Engineer: The binder covers a patch of strands and loops, rich in nonpolar side chains, on the 16S rRNA processing protein RimM from Atopobium sp.

The target sequence, possibly one domain of the protein, is: MFEELKPIARVVKTHGKKGEVVCVPTDGLPLLLHSGMHICVLPPELQGDRWYTVQSACDSSSGQLVQLKEVMHMSHAEELVGKILMAHVRDLPKDIDFQDPNVLIGKEVYDEQAGYLGILEEIMRGPSQDTWVIHGPFDEVLLPAVAEFVLGFDEQGALHVTVPNGLIEY

The starting minibinder, 73 residues long, is: MSEEEAWRMVDEEFAKQEERLLRRIRRRRGVSEEEFREARNRLSRAVYRKYFHPSPEAPSVAEVLEEILEELQ

Computed backbone of the complex, before any changes:
């Protein structure tokens, strides 16, 4: 069985003459490219490489400025514009499911003490942490998505949390 | 099927599907370069999935192409 590749970014333009590219996340994912990462390109190039190595990635508010080790000139970088970058799932953070809207949006959320909180409808990305927007019987609950508060998924795939004191008003 | 064979199948089918997309789009005037790139990306992901992680629950490549064309104006 083939190892899974997950699309994580898209090349949107070139930057500079030394072959840097600007990448944005795809599928609502966080910024995931980092130095040393191996990535695969889709759609394929007839005569280009399929695999590239991230030499460096500099974060910005909406994307990453990336130098690929194998891409040294603007002409090669131009051939990558518009393409998807995929990574091995094993190379992604172990907790990626707790940052992935395709996993999280629509999940039922239960608090250890308050019980059912509602449906996770939105992820707000912040500079240091995400905030989960949950709508239900306590109206809008804004939960910081940090390990202290997030317990995990149950057998039905619902999310279990321990909200901080005062976040919910009865 | 080896990984090299799977990639060869992906490359071959994507070339055919891209040609189909181009022929269908040429008659529709007003498709932007960005819309075309996104369509190519969706097609390439569908072709990749067909050979690497086939699933009866996933739309076929033909179904993805028709969805793309319906969304393009």
């Amino acid at each position: 069985m083939f190892e899974e590749l997950k699309p994580i970014a898209r090349v949107v333009k070139t930057h500079g003459k030394k072959g840097e590219v600007v990448c944005v996340p795809t599928d609502g994912l966080p910024l995931l490219l980092h130095s040393g990462m191996h990535i695969c390109v889709l759609p394929p190039e007839l005569q280009g490489d399929r695999w590239y190595t991230v030499q460096s990635a500099c974060d910005s508010s909406s994307g990453q400025l990336v130098q690929l080790k194998e891409v040294m000139h603007m002409s090669h970088a131009e051939e990558l514009v518009g393409k998807i970058l995929m990574a091995h799932v094993r190379d992604l953070p172990k907790d990626i499911d707790f940052q992935d809207p395709n996993v999280l949006i629509g999940k039922e959320v239960y608090d250890e003490q308050a019980g059912y909180l509602g449906i996770l409808e939105e992820i707000m990305r912040g500079p240091s942490q995400d905030t989960w927007v949950i709508h239900g019987p306590f109206d809008e609950v804004l939960l910081p998505a940090v390990a202290e508060f997030v317990l995990g998924f149950d057998e039905q795939g619902a999310l279990h949390v321990t909200v901080p004191n005062g976040l919910i008003e009865y | 099927m080896s990984e090299e064979e799977a990639w060869r199948m992906v490359d071959e089918e994507f070339a055919k599907q891209e040609e189909r997309l181009l022929r269908r789009i040429r008659r529709r005037r007003g498709v932007s370069e960005e819309e075309f790139r996104e369509a190519r990306n969706r097609l390439s992901r569908a072709v990749y999935r067909k050979y690497f992680h086939p699933s009866p629950e996933a739309p076929s490549v033909a179904e993805v192409l028709e969805e793309i064309l319906e969304e393009l104006q």

How are its mutants judged?

Analyst: Each is compared with the parent sequence, meaning the best design so far. All structures and outcomes are computed, and no experiment supports them.

Engineer: What does p.Phe14Leu do? In the binder's first helix, Phe14 rests on target Pro43 and Pro44.

Analyst: It is strongly disfavored by the calculation. Leucine reaches target Pro43 but not Pro44, and neighboring contacts rearrange. A broad aromatic ring probably covers this proline loop better.

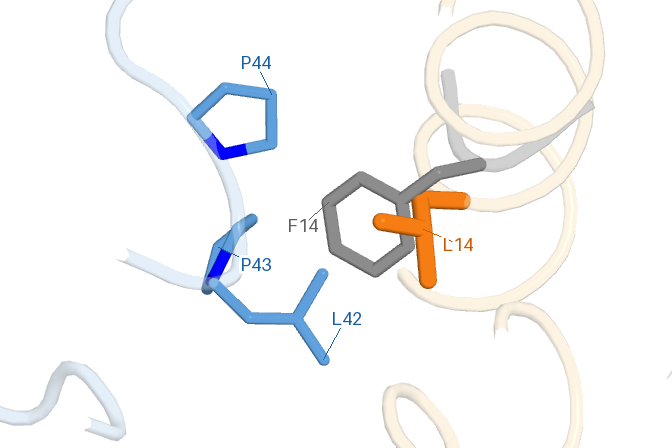
Binder p.Phe14Leu, with the old side chain gray, the new one orange, and target Leu42, Pro43 and Pro44 blue. These views use one predicted model apiece and draw its polar contacts as dashes; the text goes by what most predictions agree on, which may be fewer bonds.

Engineer: And p.Ala6Ile, where the first helix meets target Phe2?

Analyst: The predicted effect is sharply negative. No reliable bound arrangement emerges, perhaps because branched isoleucine needs more room than alanine's methyl group.

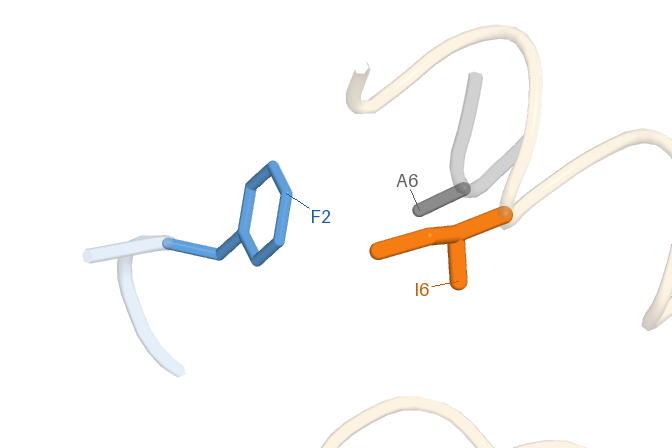
Binder p.Ala6Ile beside target Phe2.

Engineer: Consider p.Ser2Asp, p.Tyr48Met and p.Phe52Leu. Loop residue Ser2 grazes target Phe2, and second-helix Phe52 leans on it. Tyr48, in that same helix, hydrogen-bonds to the target's Leu5 backbone and nestles against its Leu5, Leu42 and Met86.

Analyst: This mutant badly underperforms in silico. Leu52 still meets target Phe2, and Met48 retains target Leu42 and Met86, but both links to Leu5 disappear. Losing tyrosine's ring and hydroxyl may matter, though no substitution is isolated here.

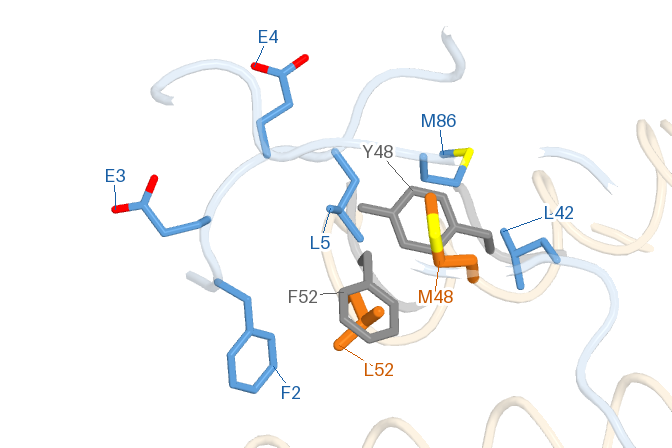
Binder p.Tyr48Met and p.Phe52Leu with target Phe2, Leu5, Leu42 and Met86.

Engineer: What about p.Glu3Lys, p.Tyr48Lys and p.Phe52Arg? First-helix Glu3 lies against target Phe2, as does Phe52, while Tyr48 holds target Leu5.

Analyst: They are predicted to diminish binding greatly. The binder cannot be placed with confidence. Putting positive charges where aromatic rings cover nonpolar surface is a plausible cause.

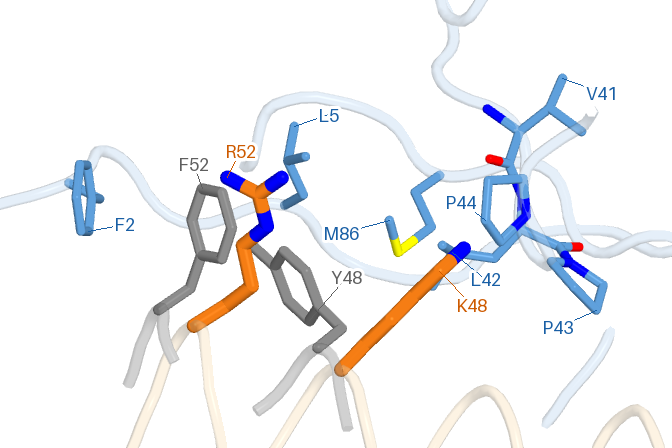
Binder p.Tyr48Lys and p.Phe52Arg, overlaid on the parent's pose, near target Phe2, Leu5, Leu42 and Met86.

Engineer: Take p.Glu3Gln, p.Glu34Leu and p.Tyr48His. Glu3 touches target Phe2, second-helix Glu34 only brushes target Arg10, and Tyr48 bonds to target Leu5.

Analyst: The calculation heavily disfavors the combination, and its placement is uncertain. Histidine, shorter and more polar, may not reproduce tyrosine's reach and packing, but the other substitutions could contribute.

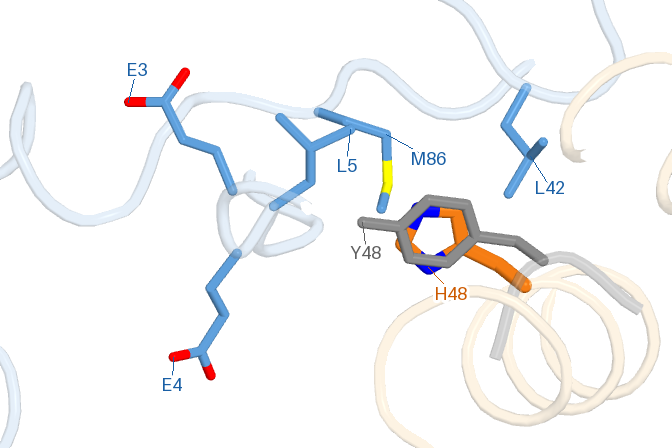
Binder p.Tyr48His near target Leu5, Leu42 and Met86.

Engineer: How do p.Asp11Trp, p.Asn41Tyr and p.Ser44Tyr fare? First-helix Asp11 forms a salt bridge with target Arg50. In the second helix, Asn41 hydrogen-bonds to the target's Gly82 backbone and touches its Ile84, while Ser44 sits on target Pro43.

Analyst: They are expected to reduce affinity severely. There is no dependable pose to inspect. Large rings could crowd the interface, and tryptophan cannot form the salt bridge.

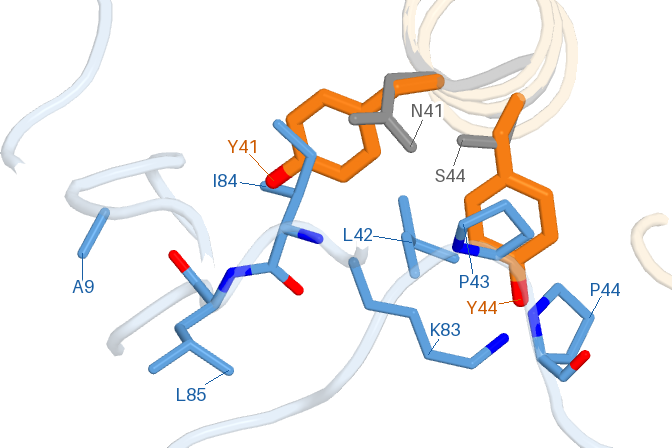
Binder p.Asn41Tyr and p.Ser44Tyr, superimposed on the parent's pose, near target Leu42, Pro43 and Ile84.

Engineer: Binder loop residue His53 lies against target Phe2 and Glu4. What follows from p.His53Met?

Analyst: It underperforms in silico. Methionine keeps target Glu4 but loses Phe2, suggesting that histidine's compact ring fits better in this parent sequence.

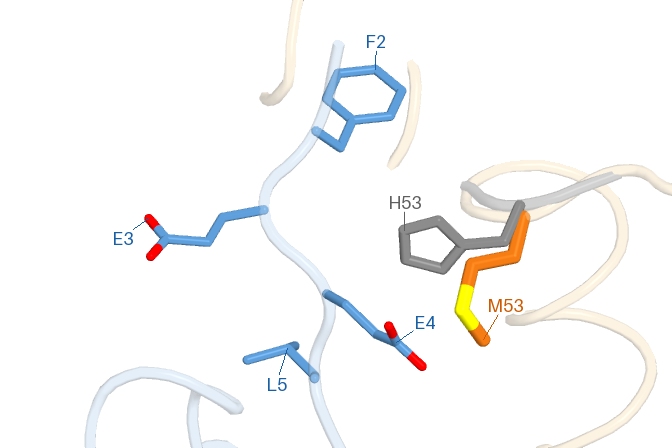
Binder p.His53Met with target Phe2 and Glu4.

Engineer: And p.His53Tyr, at that same spot beside target Phe2 and Glu4?

Analyst: The predicted effect is negative. Tyrosine contacts target Glu4 and hydrogen-bonds to the backbone of target Glu3 and Glu4, but leaves Phe2. Such bonds may add little, since they compete with water.

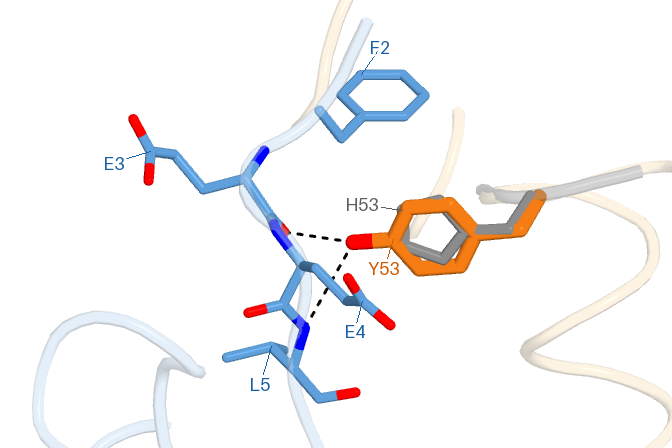
Binder p.His53Tyr with target Phe2, Glu3 and Glu4.

Engineer: What if p.His53Ile replaces the ring touching target Phe2 and Glu4?

Analyst: That is predicted to diminish binding. Only the contact with target Glu4 survives. All three replacements lose target Phe2, a possible shared cost in this setting.

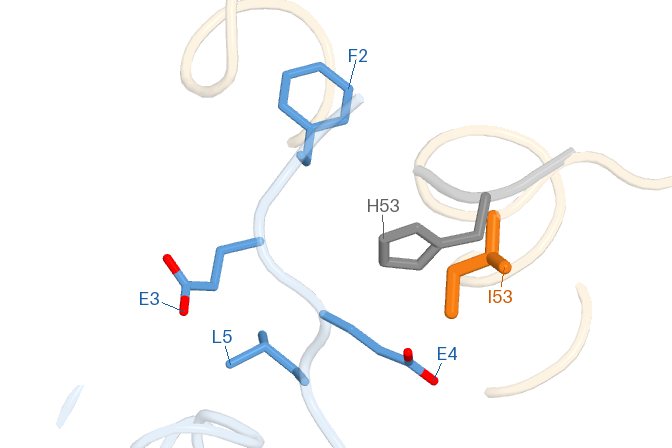
Binder p.His53Ile near target Phe2 and Glu4.

Engineer: How about p.Glu3Lys alone, where glutamate rests against target Phe2?

Analyst: It is disfavored by the calculation. Lysine touches target Phe2 too, so the contacts leave this unexplained.

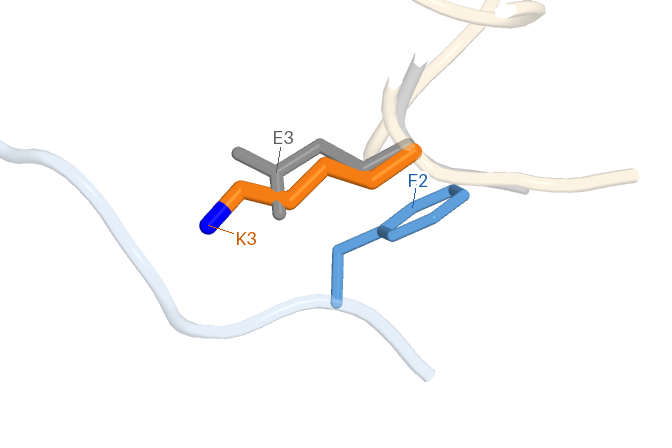
Binder p.Glu3Lys beside target Phe2.

Engineer: Suppose p.Phe14Tyr, p.Ser44Trp and p.Tyr48Ile come together. Phe14 and Ser44 share target Pro43, and Tyr48 bonds to target Leu5.

Analyst: A large drop in affinity is expected, with no trustworthy docking position. Tryptophan may be too bulky for serine's space, and isoleucine has no hydroxyl to offer. Their separate effects are unknown.

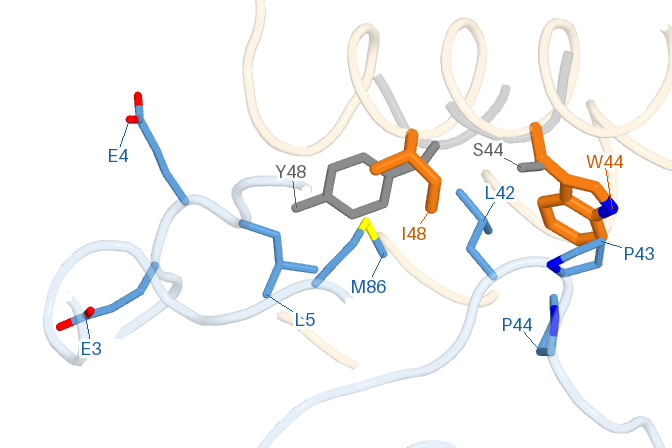
Binder p.Tyr48Ile and p.Ser44Trp with target Leu5, Leu42, Pro43 and Met86.

Engineer: What of p.Asn41Trp, p.Ser44Gln and p.Tyr48Val? The original residues engage target Gly82, Pro43 and Leu5, respectively.

Analyst: The mutant underperforms in silico by a wide margin, and the binder shifts. Trp41 lies on target Arg10, Thr26 and Ile84, Gln44 makes only glancing contact, and Val48 meets target Pro7 and Met86. The hydrogen bonds to target Gly82 and Leu5 vanish, and the new packing apparently fails to compensate.

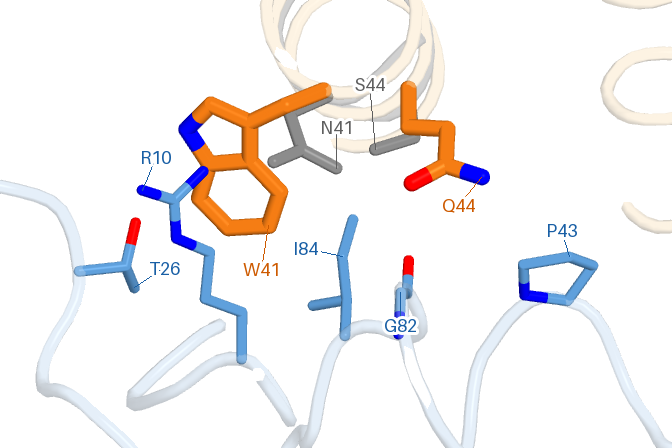
Binder p.Asn41Trp and p.Ser44Gln, with the parent overlaid on the new pose, near target Arg10, Thr26, Pro43, Gly82 and Ile84.

Engineer: In the second helix, Arg37 skims target Val81 and Gly82. What does p.Arg37Tyr do?

Analyst: It is predicted to boost binding and joins the parent sequence. Tyrosine settles against target Val81 and Gly82, while binder Ser44 gains target Leu42. A flat ring probably covers this uncharged spot better than flexible, charged arginine.

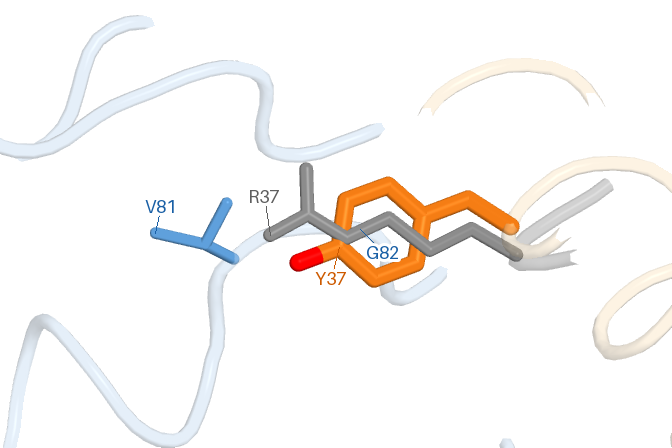
Binder p.Arg37Tyr with target Val81 and Gly82.

Engineer: Now consider p.Phe14Pro, p.Tyr37Glu and p.Arg45Asp. Here Phe14 touches target Pro43, and Tyr37 covers target Val81 and Gly82. Second-helix Arg45 lies across the target's Pro7 and Ile84, hydrogen-bonds to its Thr26 and forms a salt bridge with its Asp27.

Analyst: The predicted effect is strongly negative, and the bound geometry is unresolved. Proline may disrupt the helix, glutamate lacks tyrosine's flat face, and aspartate could repel target Asp27.

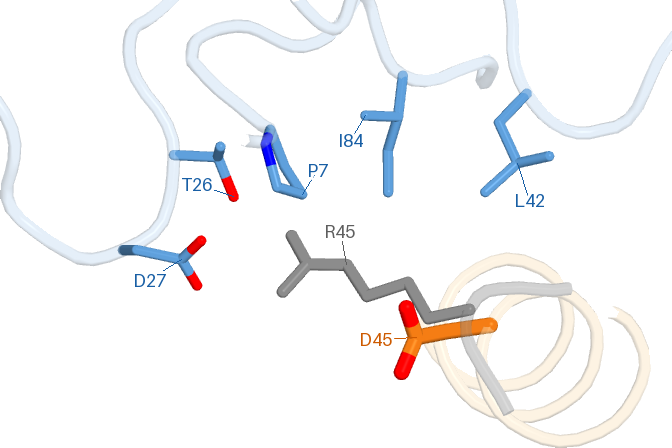
Binder p.Arg45Asp, placed on the parent's pose, near target Pro7, Thr26, Asp27 and Ile84.

Engineer: And p.Glu3Lys, p.Ala6Asp and p.Arg45Lys? Glu3 and Ala6 both meet target Phe2, while Arg45 pairs with target Asp27.

Analyst: These are strongly disfavored by the calculation. Neither Lys3 nor Asp6 keeps a stable contact. Lys45 preserves the packing and salt bridge but loses target Thr26, and binder Tyr48 loses target Leu42. A charge replacing alanine beside target Phe2 may be part of the cost.

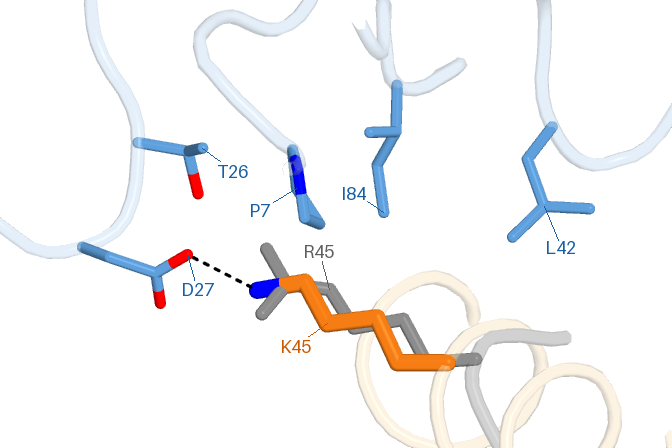
Binder p.Arg45Lys with target Pro7, Thr26, Asp27 and Ile84.

Engineer: What happens with p.Ser2Thr, p.Ser44Ala and p.Arg45Leu? Ser2 grazes target Phe2, Ser44 touches target Leu42 and Pro43, and Arg45 spans target Pro7, Thr26, Asp27 and Ile84.

Analyst: This mutant outperforms the parent sequence in silico, so all three substitutions carry forward. Thr2 and Ala44 keep their predecessors' contacts. Leu45 gives up the polar links but covers target Pro7, Leu42 and Ile84, while binder Tyr48 releases target Leu42. Nonpolar side chains seem to suit this patch, although no single substitution can take the credit.

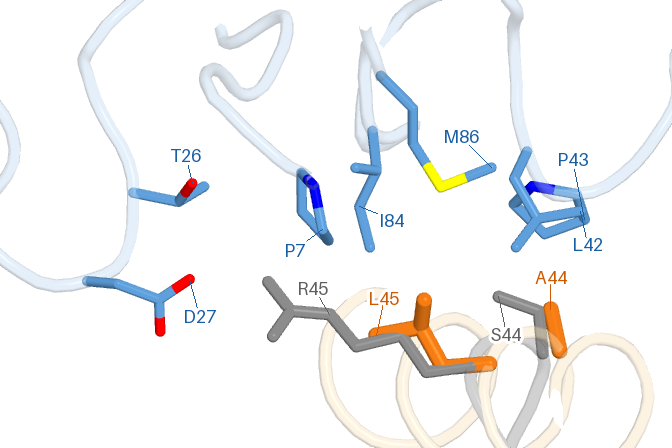
Binder p.Arg45Leu and p.Ser44Ala with target Pro7, Asp27, Leu42, Pro43 and Ile84.

Engineer: His53 still touches target Phe2 and Glu4. How does p.His53Tyr fare in this parent sequence?

Analyst: The predicted effect is roughly neutral, and histidine stays. Tyrosine contacts target Glu4 and bonds to the target's Glu3 backbone, but leaves Phe2, and binder Tyr48 loses its hydrogen bond to target Leu5. Neither lost interaction therefore seems indispensable. The contacts do not explain why the earlier penalty disappears.

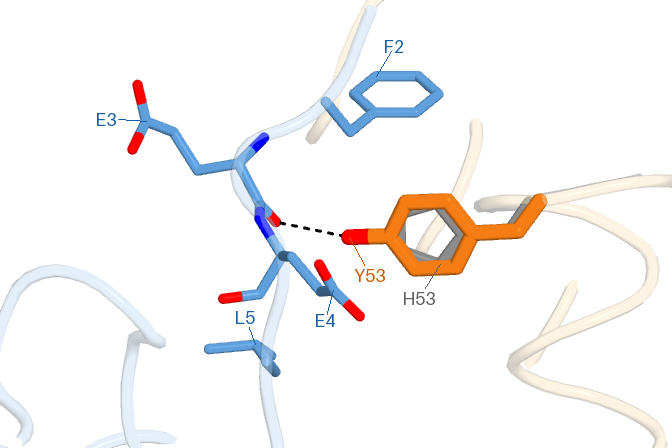
Binder p.His53Tyr near target Phe2, Glu3, Glu4 and Leu5.

Engineer: And p.Tyr48Ile alone? Tyr48 now rests on target Leu5 and bonds to its backbone.

Analyst: It is expected to reduce affinity greatly. Isoleucine trades target Leu5 for Leu42 and Met86. Other contacts rearrange: binder Tyr37 swaps target Val81 for Arg10, and the hydrogen bond to target Gly82 passes from binder Asn41 to Arg40. Since the previous mutant tolerates losing the Leu5 hydrogen bond, tyrosine's shape and packing probably matter beyond its hydroxyl.

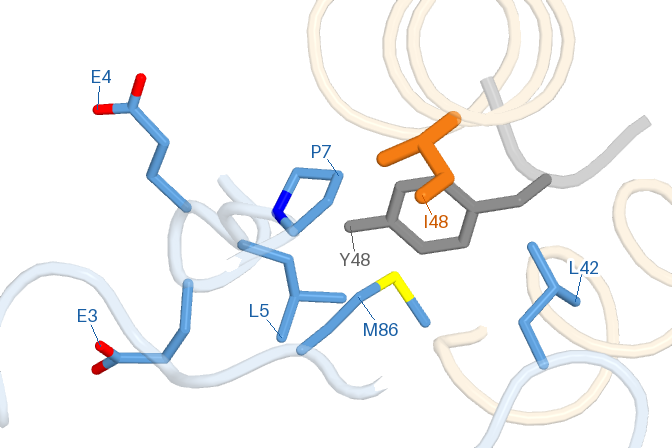
Binder p.Tyr48Ile with target Leu5, Leu42 and Met86.

Engineer: Which design comes out best overall?

Analyst: The one carrying p.Ser2Thr, p.Arg37Tyr, p.Ser44Ala and p.Arg45Leu. The calculation strongly favors it over the start, and its interface is confidently predicted.

Its sequence is: MTEEEAWRMVDEEFAKQEERLLRRIRRRRGVSEEEFYEARNRLALAVYRKYFHPSPEAPSVAEVLEEILEELQ

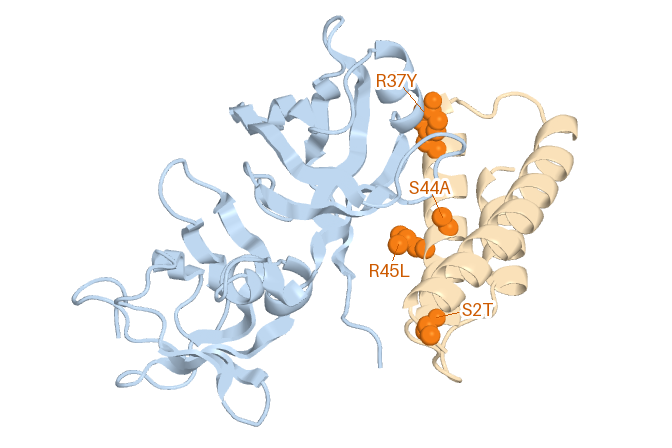
The whole final complex, with the target pale blue, the binder pale orange, and side chains that differ from the start as orange spheres.

Engineer: What does this target want from a binder?

Analyst: The predictions favor closely fitted nonpolar packing. Aromatic residues suit three sites: binder Tyr48 on target Leu5, Phe14 on target Pro43, and Tyr37 over target Val81 and Gly82. Small Ala44 and aliphatic Leu45, favored as part of one combination, cover target Pro7, Leu42, Pro43 and Ile84. Around target Phe2, the preferred binder keeps Glu3, a small Ala6, Phe52 and His53, though tyrosine at 53 does about as well in the final design.

Binder Trp7 covers target Leu5, Cys40 and Arg50. Polar links join binder Asp11 to target Arg50, Glu34 to target Arg10, and Asn41 to the target's Gly82 backbone. No mutant isolates the worth of those four binder residues.

The predictions disfavor isoleucine at binder position 6, leucine at 14, lysine at 3, and every mutant here that replaces Tyr48. Less directly, the combinations argue against bulky residues at 41 and 44, proline within the first helix, and new charges against the target's nonpolar surface.